# Side-chain replacements in a three-helix minibinder against a plant disease resistance N-terminal domain

A tryptophan, the only one in the target chain, is the most distinctive feature of the site described here. The target is a disease resistance N-terminal domain-containing protein from the fabids, a group of flowering plants. The binder is a 74-residue minibinder with three helices.

Target sequence: MAELASTIAANILAKIGSLAYSEFDSVFGIKNELRKLRITMSIIKDVLLDAEEKQASDRRLSGWLRQLKDVFYDAEDVLCEVEYEALRKYAGCQRPCIALSTESQNQEH

Starting design: MSLARRLRRARRRIFRRVLIVAFLIRHGGSGDEVEDIDEQIRALRRFFGRRFDDDDDDPEALIRLVIRLRRRAA

Predicted structure:
Amino acid sequence: MAELASTIAANILAKIGSLAYSEFDSVFGIKNELRKLRITMSIIKDVLLDAEEKQASDRRLSGWLRQLKDVFYDAEDVLCEVEYEALRKYAGCQRPCIALSTESQNQEH
Amino acid sequence: MSLARRLRRARRRIFRRVLIVAFLIRHGGSGDEVEDIDEQIRALRRFFGRRFDDDDDDPEALIRLVIRLRRRAA
């Protein structure tokens, strides 16, 4: 199944947004790199929409778009690792979200 | 490699691919006849703005690579 590059980009932006409240070690630049990635993903939106419209008629464009989608998935993997680091730090600094494996999460700070 | 360096690497990989895609969109039918590389670089710089200049990659080298690849794919 071929997911649209613009859809994957939206997922990346949403993931970055969900990490926005986290405090990372700014000496190592995670927060700054998240900001740069968010800006990059926001800027390229029109290019992705154009590419998706034109890829059926241009095999070279289709091939490069496929490579781009693979790189997007790699970025999502890195963001998942960043999310894990944020959750680990959050659990150490705040009351842990005990119900992470259940949907019945009660507000508990 | 640190998570910050991995994020930067991922961002740079994305930028490079998007640059190629954007170039191909502008030249979808005339790859072998792109004779004004400076005009194409200016157009891409206008679209990407500050992002184009702040990246560690060499955008001009990447564009020239794409042109060479289009010639060989003929």

The target's tryptophan, Trp64, lay among helices that offered both greasy and charged surface. In the starting design, helix 1 of the binder covered most of this site. Its Leu7, Ile14, Val18 and Ile25 packed against the target's hydrophobic side chains, while its Arg6, Arg11 and Arg13 paired with the target's Glu81, Glu33 and Asp74.

Structures and effects alike were computed, not measured: each effect reported below rests on how a structure prediction model scored the interface. Each variant was compared with the parent, meaning the best design so far, and replaced it only by ranking higher.

## 1. R17H/V18D/D36E/R70L

This variant combined two replacements in helix 1 (R17H, V18D), one in the loop after it (D36E) and one in helix 3 (R70L). It ranked far lower than the parent, which was kept. In the parent, Val18 packed on the target's Ile44, Val47 and Leu68; Asp18 kept only Ile44. His17 still lay against Trp64, Leu68 and Val71 and added Gln67, while positions 36 and 70 had no steady target contact before or after. A charged aspartate probably suited this greasy patch poorly, although the four changes were not separated.

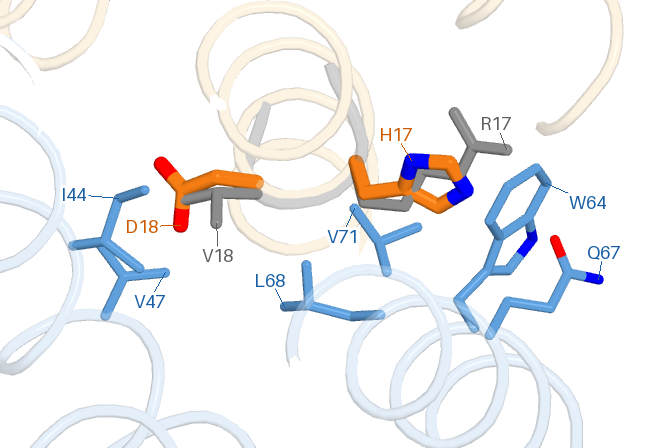
R17H/V18D beside target residues Ile44, Val47, Trp64, Gln67, Leu68 and Val71, with old side chains gray, new ones orange and the target's blue. The close-ups each come from a single predicted structure, whose polar contacts are dashed; some don't hold up in repeat predictions, and the text doesn't count them.

## 2. I37V

Here a single replacement, I37V, trimmed a side chain in helix 2. The variant was predicted to bind better than the parent and became the new parent. Ile37 had made no steady contact with the target, whereas Val37 packed on Trp64. Nearby, the binder's Gln40 also came to rest on Trp64, and the backbone of its Glu35 formed a hydrogen bond to Gln67. The smaller aliphatic side chain may have let this end of the binder sit closer to the tryptophan.

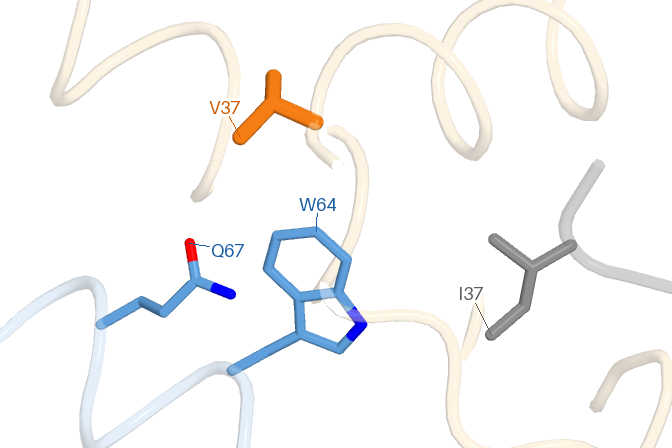
I37V near target residues Trp64 and Gln67, with the old binder laid onto the new pose.

## 3. R11E

The next replacement, R11E, reversed a charge in the middle of helix 1. The variant was expected to be a far weaker binder, and the parent stayed in place. Arg11 had formed a salt bridge with the target's Glu33 while sitting close to the like-charged Lys36, and it packed on Lys36, Leu37 and Thr40. Glu11 kept Leu37 and gained a hydrogen bond to Thr40. Farther up the helix, Leu3 and Ala4 lost their packing on Ile30. The swap gave up one attraction but also removed one repulsion, so the contacts alone do not account for so large a drop.

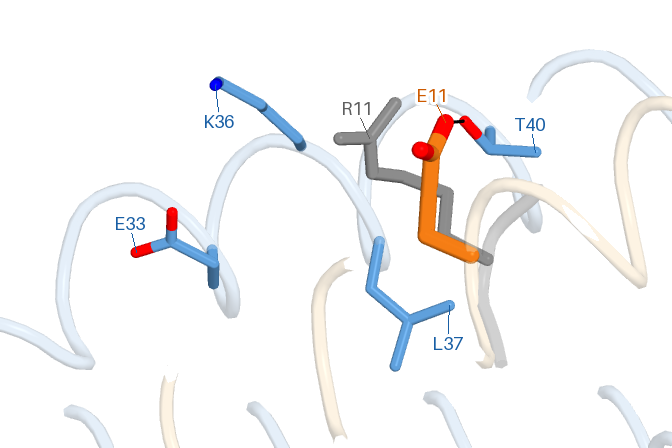
R11E with target residues Glu33, Lys36, Leu37 and Thr40.

## 4. R6F/D57Y/P59Y/V66M

Four replacements were made together: R6F in helix 1, D57Y in the loop before helix 3, and P59Y and V66M in helix 3. The variant ranked far below the parent and was not carried forward. Arg6 had packed on the target's Val78 and paired with Glu81, and Asp57 had paired with Lys36 despite lying near Glu33. Pro59 had rested on Lys36 and Ile39, and Val66 on Ile43. Two charged partners were given up for bulky aromatics, which may have hurt, but the model reached no trustworthy docked arrangement, so the new contacts cannot be read.

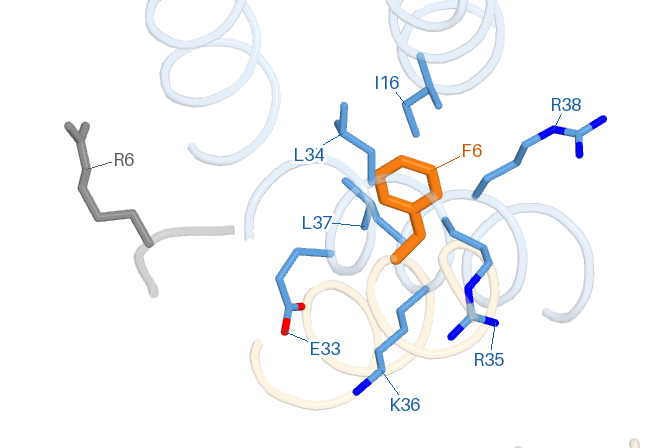
R6F laid onto the earlier design's pose, with target residues including Glu33, Leu34, Lys36 and Leu37.

## 5. I25H

One replacement, I25H, was made near the end of helix 1. The variant was predicted to bind worse than the parent, which was retained. Ile25 had packed on the target's Asp50, Ala51, Lys54 and Leu61; His25 kept Asp50 and Lys54 but lost the two hydrophobic partners. Arg17 also lost its contact with Trp64, and Val66 its contact with Ile43. A more polar ring was probably a poorer match for Ala51 and Leu61 than an aliphatic side chain.

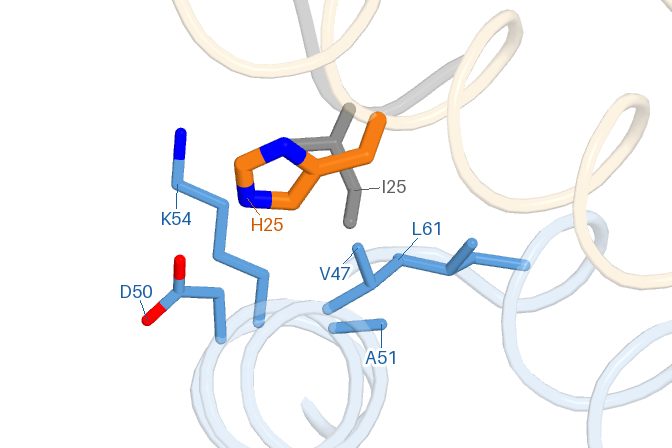
I25H with target residues Val47, Asp50, Ala51, Lys54 and Leu61.

## 6. A10R/I14F/R17V/E35Q

This variant joined three helix 1 replacements, A10R, I14F and R17V, to E35Q in the following loop. It was expected to be a far weaker binder than the parent, which remained unchanged. In the parent, Ala10 packed on the target's Ala75, and Ile14 on Met41, Val71 and Phe72. Arg17 lay across Trp64, Leu68 and Val71 and hydrogen-bonded to Gln67. Placing a long, charged arginine where a small alanine had met another alanine may have been disruptive. With no reliable pose for the variant, however, the damage cannot be assigned to any one change.

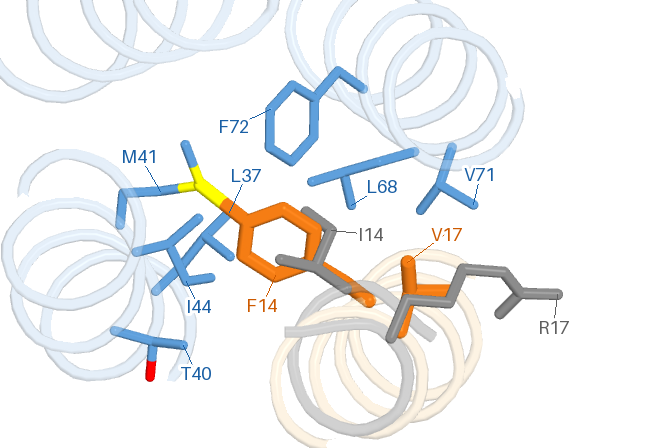
I14F/R17V with target residues Leu37, Thr40, Met41, Ile44, Leu68, Val71 and Phe72.

## 7. R8G/I20L/D57Q/I63L

The replacements here were R8G and I20L in helix 1, D57Q in the second loop and I63L in helix 3. Together they ranked lower than the parent, and none was adopted. Arg8 had packed on the target's Glu33, which Gly8 scarcely reached. Leu20 likewise made only slight contact with Trp64, where Ile20 had packed firmly. Gln57 lost the salt bridge to Lys36 and made no steady contact, while Leu63 still packed on Ile43. Removing the charge at position 57 probably cost some attraction, but its share of the result is unknown.

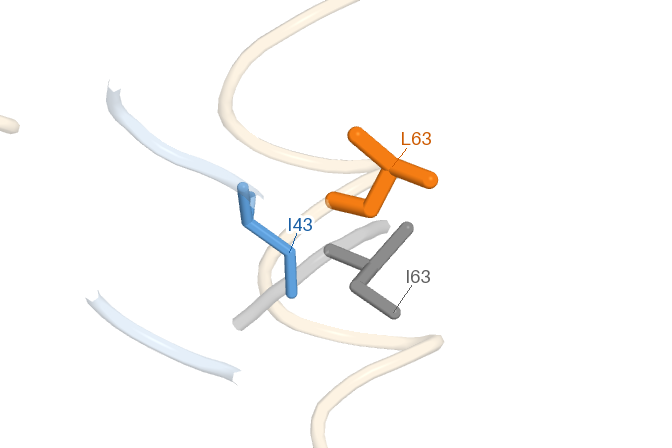
I63L beside target residue Ile43.

## 8. R11Y/L24F/G29S/E35Q

Two aromatic replacements in helix 1, R11Y and L24F, were combined with G29S and E35Q in the next loop. The variant ranked far lower than the parent, which was kept. Tyr11 packed on the target's Glu33, Leu34, Leu37 and Val78 and hydrogen-bonded to the backbone of Glu33, but the salt bridge of Arg11 was gone. Phe24 kept Trp64 and lost Arg60 and Leu61. Ser29 only grazed Trp64, and Gln35 had no steady contact, ending the backbone hydrogen bond to Gln67. The binder as a whole also shifted, perhaps to make room for the larger rings, so the local gains cannot be judged alone.

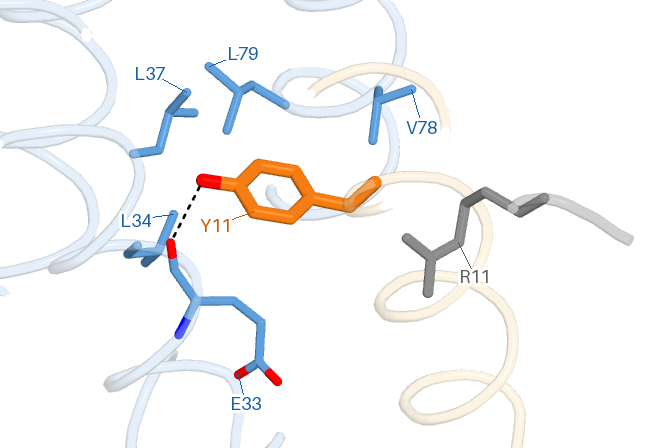
R11Y with target residues Glu33, Leu34, Leu37, Val78 and Leu79, with the old binder laid onto the new pose.

## 9. R8P/E35W/Q40I/R70Y

This set spanned the binder: R8P in helix 1, E35W in the first loop, Q40I in helix 2 and R70Y in helix 3. It was predicted to bind far worse, leaving the parent in place. Arg8 had packed on the target's Glu33, Glu35 had held Gln67 through its backbone, and Gln40 had rested on Trp64. Arg70 had packed on Asp46 and Val47 and paired with Asp50, an attraction that an uncharged tyrosine could not replace. That loss may have contributed, but the docked arrangement was too uncertain to show what each new side chain did.

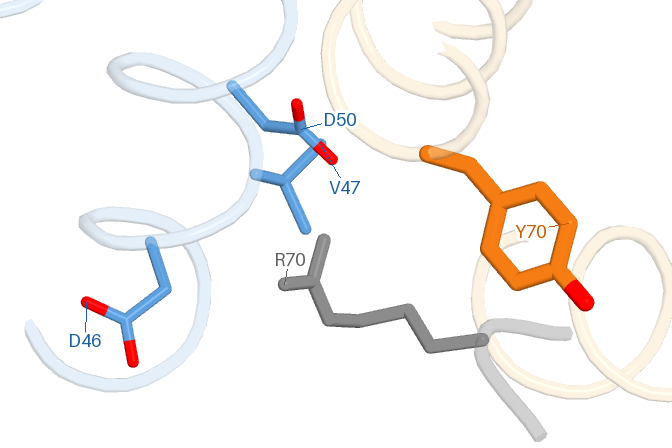
R70Y laid onto the earlier design's pose, with target residues Asp46, Val47 and Asp50.

## 10. I14W

The single replacement I14W put a much larger side chain in the middle of helix 1. It left the variant ranked far below the parent, which was retained. Ile14 had packed on the target's Met41, Val71 and Phe72. No dependable pose was obtained with Trp14, so its contacts are unknown. The simplest inference is one of size: the space filled by isoleucine was probably too small for an indole ring.

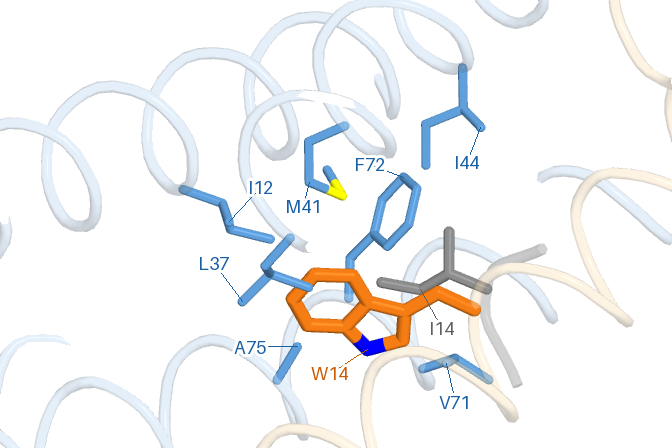
I14W with target residues including Leu37, Met41, Ile44, Val71, Phe72 and Ala75.

## 11. E35Y

In the first loop, E35Y exchanged an acidic side chain for an aromatic one. The variant ranked about level with the parent and did not replace it. The backbone at position 35 kept its hydrogen bond to the target's Gln67. The new tyrosine side chain packed on Gly63 and Trp64 and hydrogen-bonded to the backbone of Arg59, and the binder's Gly28 gained a backbone hydrogen bond to Arg60. Why these added contacts brought no predicted gain is not evident from the interface.

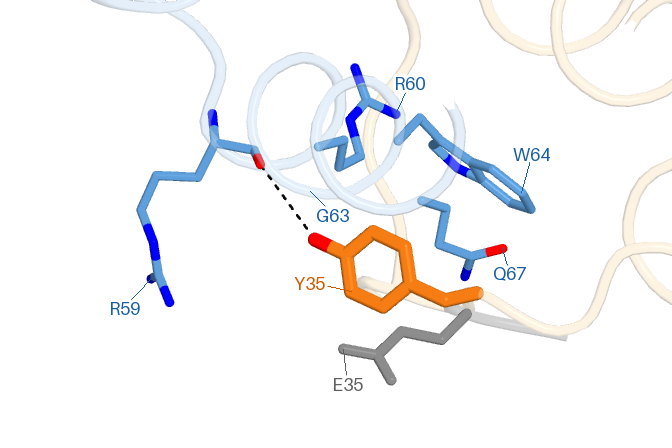
E35Y with target residues Arg59, Arg60, Gly63, Trp64 and Gln67.

## 12. R6A/R8I/V21F/I25Q

All four replacements, R6A, R8I, V21F and I25Q, fell in helix 1. The variant was expected to be a far weaker binder, and the parent was kept. Ala6 still packed on the target's Val78 but lost the salt bridge to Glu81, and Ile8 remained against Glu33. Phe21 packed on Leu61 and Trp64, where Val21 had made only light contact. Gln25, by contrast, lost every steady contact that Ile25 had made. Putting a polar amide in place of an aliphatic side chain there was a likely, though unisolated, part of the decline.

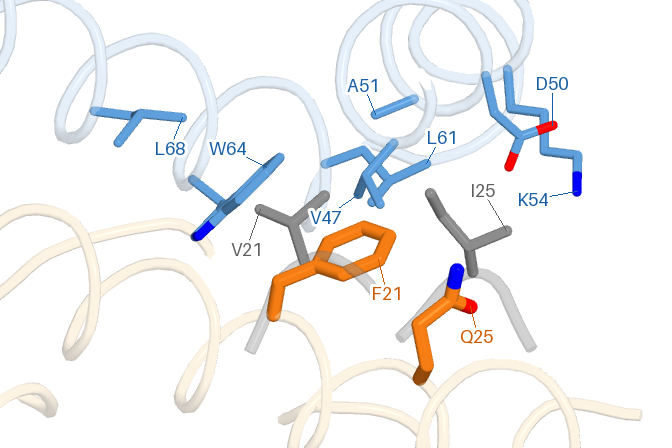
V21F/I25Q with target residues Val47, Asp50, Ala51, Lys54, Leu61, Trp64 and Leu68.

## 13. L7I/R11H/I14M/R17W

Helix 1 again took all the replacements: L7I, R11H, I14M and R17W. They ranked far lower than the parent, which stayed in use. Ile7 kept the target's Glu33 and Leu34 and added Ile30, but lost Val78, Leu79 and Val82. His11 kept its neighbors and gained a hydrogen bond to Thr40 while losing the salt bridge to Glu33. Met14 preserved its contacts and added Ala75. Trp17 still lay on Trp64, Gln67 and Leu68 but lost Val71 and the hydrogen bond to Gln67. The reduced packing at position 7 may have mattered, although the effects cannot be separated.

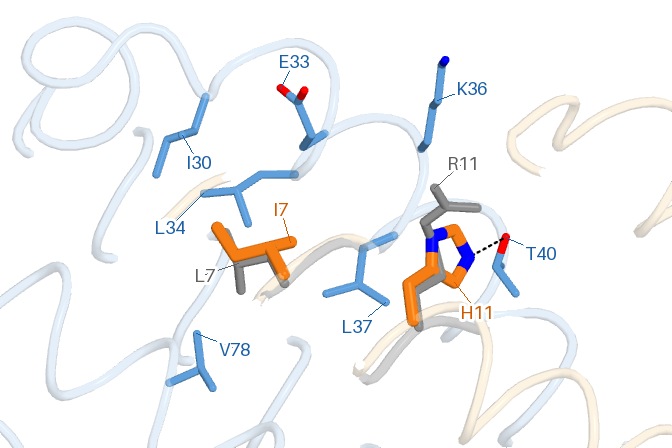
L7I/R11H with target residues Ile30, Glu33, Leu34, Lys36, Leu37, Thr40 and Val78.

## 14. R17E/D32L/E35L/D36L

R17E in helix 1 was joined by three leucines in the first loop: D32L, E35L and D36L. The variant was predicted to bind far worse than the parent and was set aside. Arg17 had packed on four target residues and hydrogen-bonded to Gln67; Glu17 kept only Leu68. Leu35 and Leu36 found no steady contact, Leu32 merely brushed Arg60, and Gln40 lost Trp64. The shorter glutamate probably could not cover the area that arginine had spanned, but the loop changes may also have contributed.

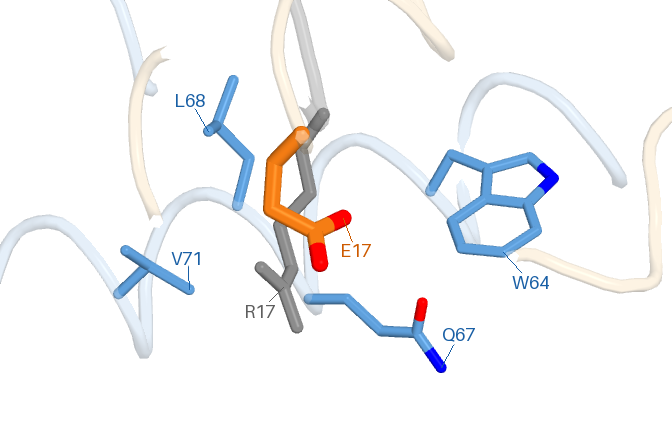
R17E with target residues Trp64, Gln67, Leu68 and Val71.

## 15. R11E/S30N/E35W/L62K

This variant brought together R11E in helix 1, S30N and E35W in the first loop, and L62K in helix 3. It ranked far higher than the parent and took its place. Trp35 packed on the target's Arg60, Gly63 and Trp64, and the backbone at that position kept its hydrogen bond to Gln67. Glu11 lost the salt bridge to Glu33 but packed on Leu37 and Thr40 and hydrogen-bonded to Thr40. Asn30 and Lys62 made only slight contacts. The broad aromatic surface of Trp35 may have helped, yet R11E alone had ranked far lower, so the gain belongs to the combination.

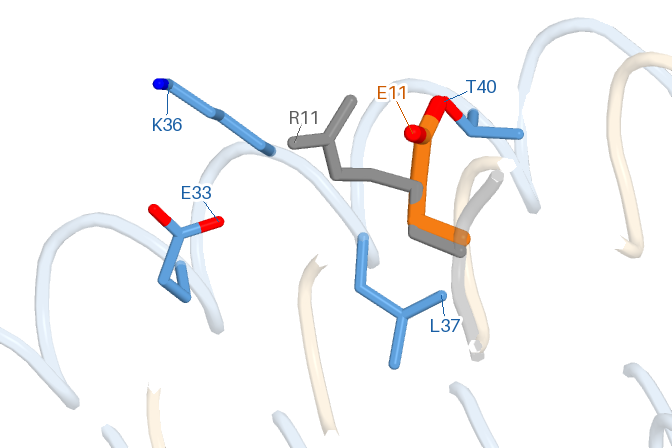
R11E with target residues Glu33, Lys36, Leu37 and Thr40.

## 16. L3R/R6D/R13L/Q40K

Three helix 1 replacements, L3R, R6D and R13L, accompanied Q40K in helix 2. The variant was expected to be a far weaker binder than the new parent, which was retained. Leu3 had packed on the target's Glu81, Val82 and Glu85, and Gln40 on Trp64. Arg6 had paired with Glu81 and Arg13 with Asp74. Reversing the charge at position 6 would have set aspartate near Glu81, a probable source of repulsion. The pose was not reliable enough to test that idea or to weigh the other changes.

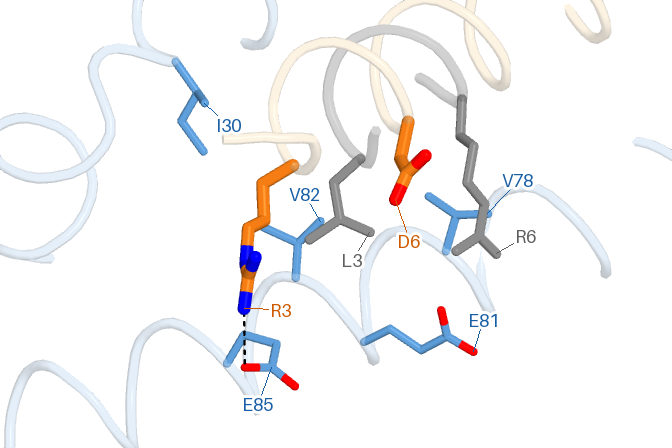
L3R/R6D with target residues Ile30, Val78, Glu81, Val82 and Glu85.

## 17. A4L/E11M/V18G/K62I

The replacements were A4L, E11M and V18G in helix 1 and K62I in helix 3. The variant ranked far below the parent, which was kept. Leu4 held the target's Ile30 and added Glu33, while Met11 packed on Glu33, Lys36 and Leu37 but lost the hydrogen bond to Thr40. Gly18 only skimmed Ile44 and Leu68 and no longer reached Val47, and Ile62 had no steady contact. Glycine has no side chain to fill the space that valine had occupied, a plausible but unisolated cause of the drop.

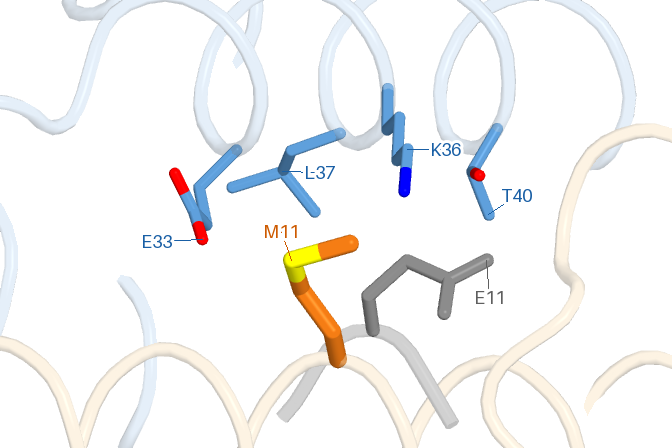
E11M with target residues Glu33, Lys36, Leu37 and Thr40.

## The final design

The overall best was the variant from trial 15, which carried I37V/R11E/S30N/E35W/L62K relative to the start. It ranked far higher than the starting design and was expected to be a much stronger binder.

Final design: MSLARRLRRAERRIFRRVLIVAFLIRHGGNGDEVWDVDEQIRALRRFFGRRFDDDDDDPEAKIRLVIRLRRRAA

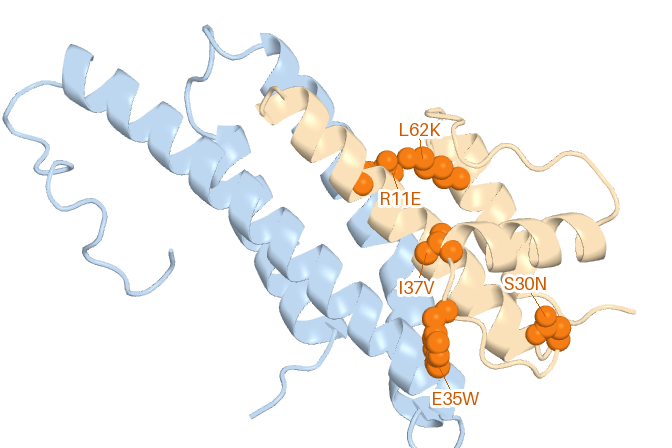
The whole final complex, with the target pale blue, the binder pale orange and side chains that differ from the start shown as orange spheres.

## What this target wants from a binder

The predictions favored a helix 1 that keeps a greasy face toward the target. Leu7, Ile14, Val18 and Ile25 carried much of that packing, and aliphatic side chains of similar size are the safest choice there. The evidence was clearest at positions 14 and 25, where I14W and I25H each lowered the ranking alone. Aspartate or glycine at position 18 appeared only in variants that ranked far lower, alongside other changes.

The predictions also favored positive charge opposite the target's acidic residues: Arg6 near Glu81, Arg13 near Asp74 and Arg70 near Asp50. Arg17 served differently, spanning Trp64, Leu68 and Val71 and bonding to Gln67. Histidine, valine, tryptophan and glutamate there all came in variants that ranked far lower, though never alone.

Around Trp64, a valine at position 37 was the one single replacement with a predicted benefit. An aromatic side chain at position 35 could add packing, but its value depended on context: tyrosine alone changed little, while tryptophan appeared in one much better combination and one much worse. Position 11 was similar, since glutamate ranked far lower alone yet belonged to the best design. Such positions are best tested together with their neighbors. What the predictions warned against most consistently was oversized or polar side chains in the helix 1 packing face, and loss of the arginines that meet the target's acids.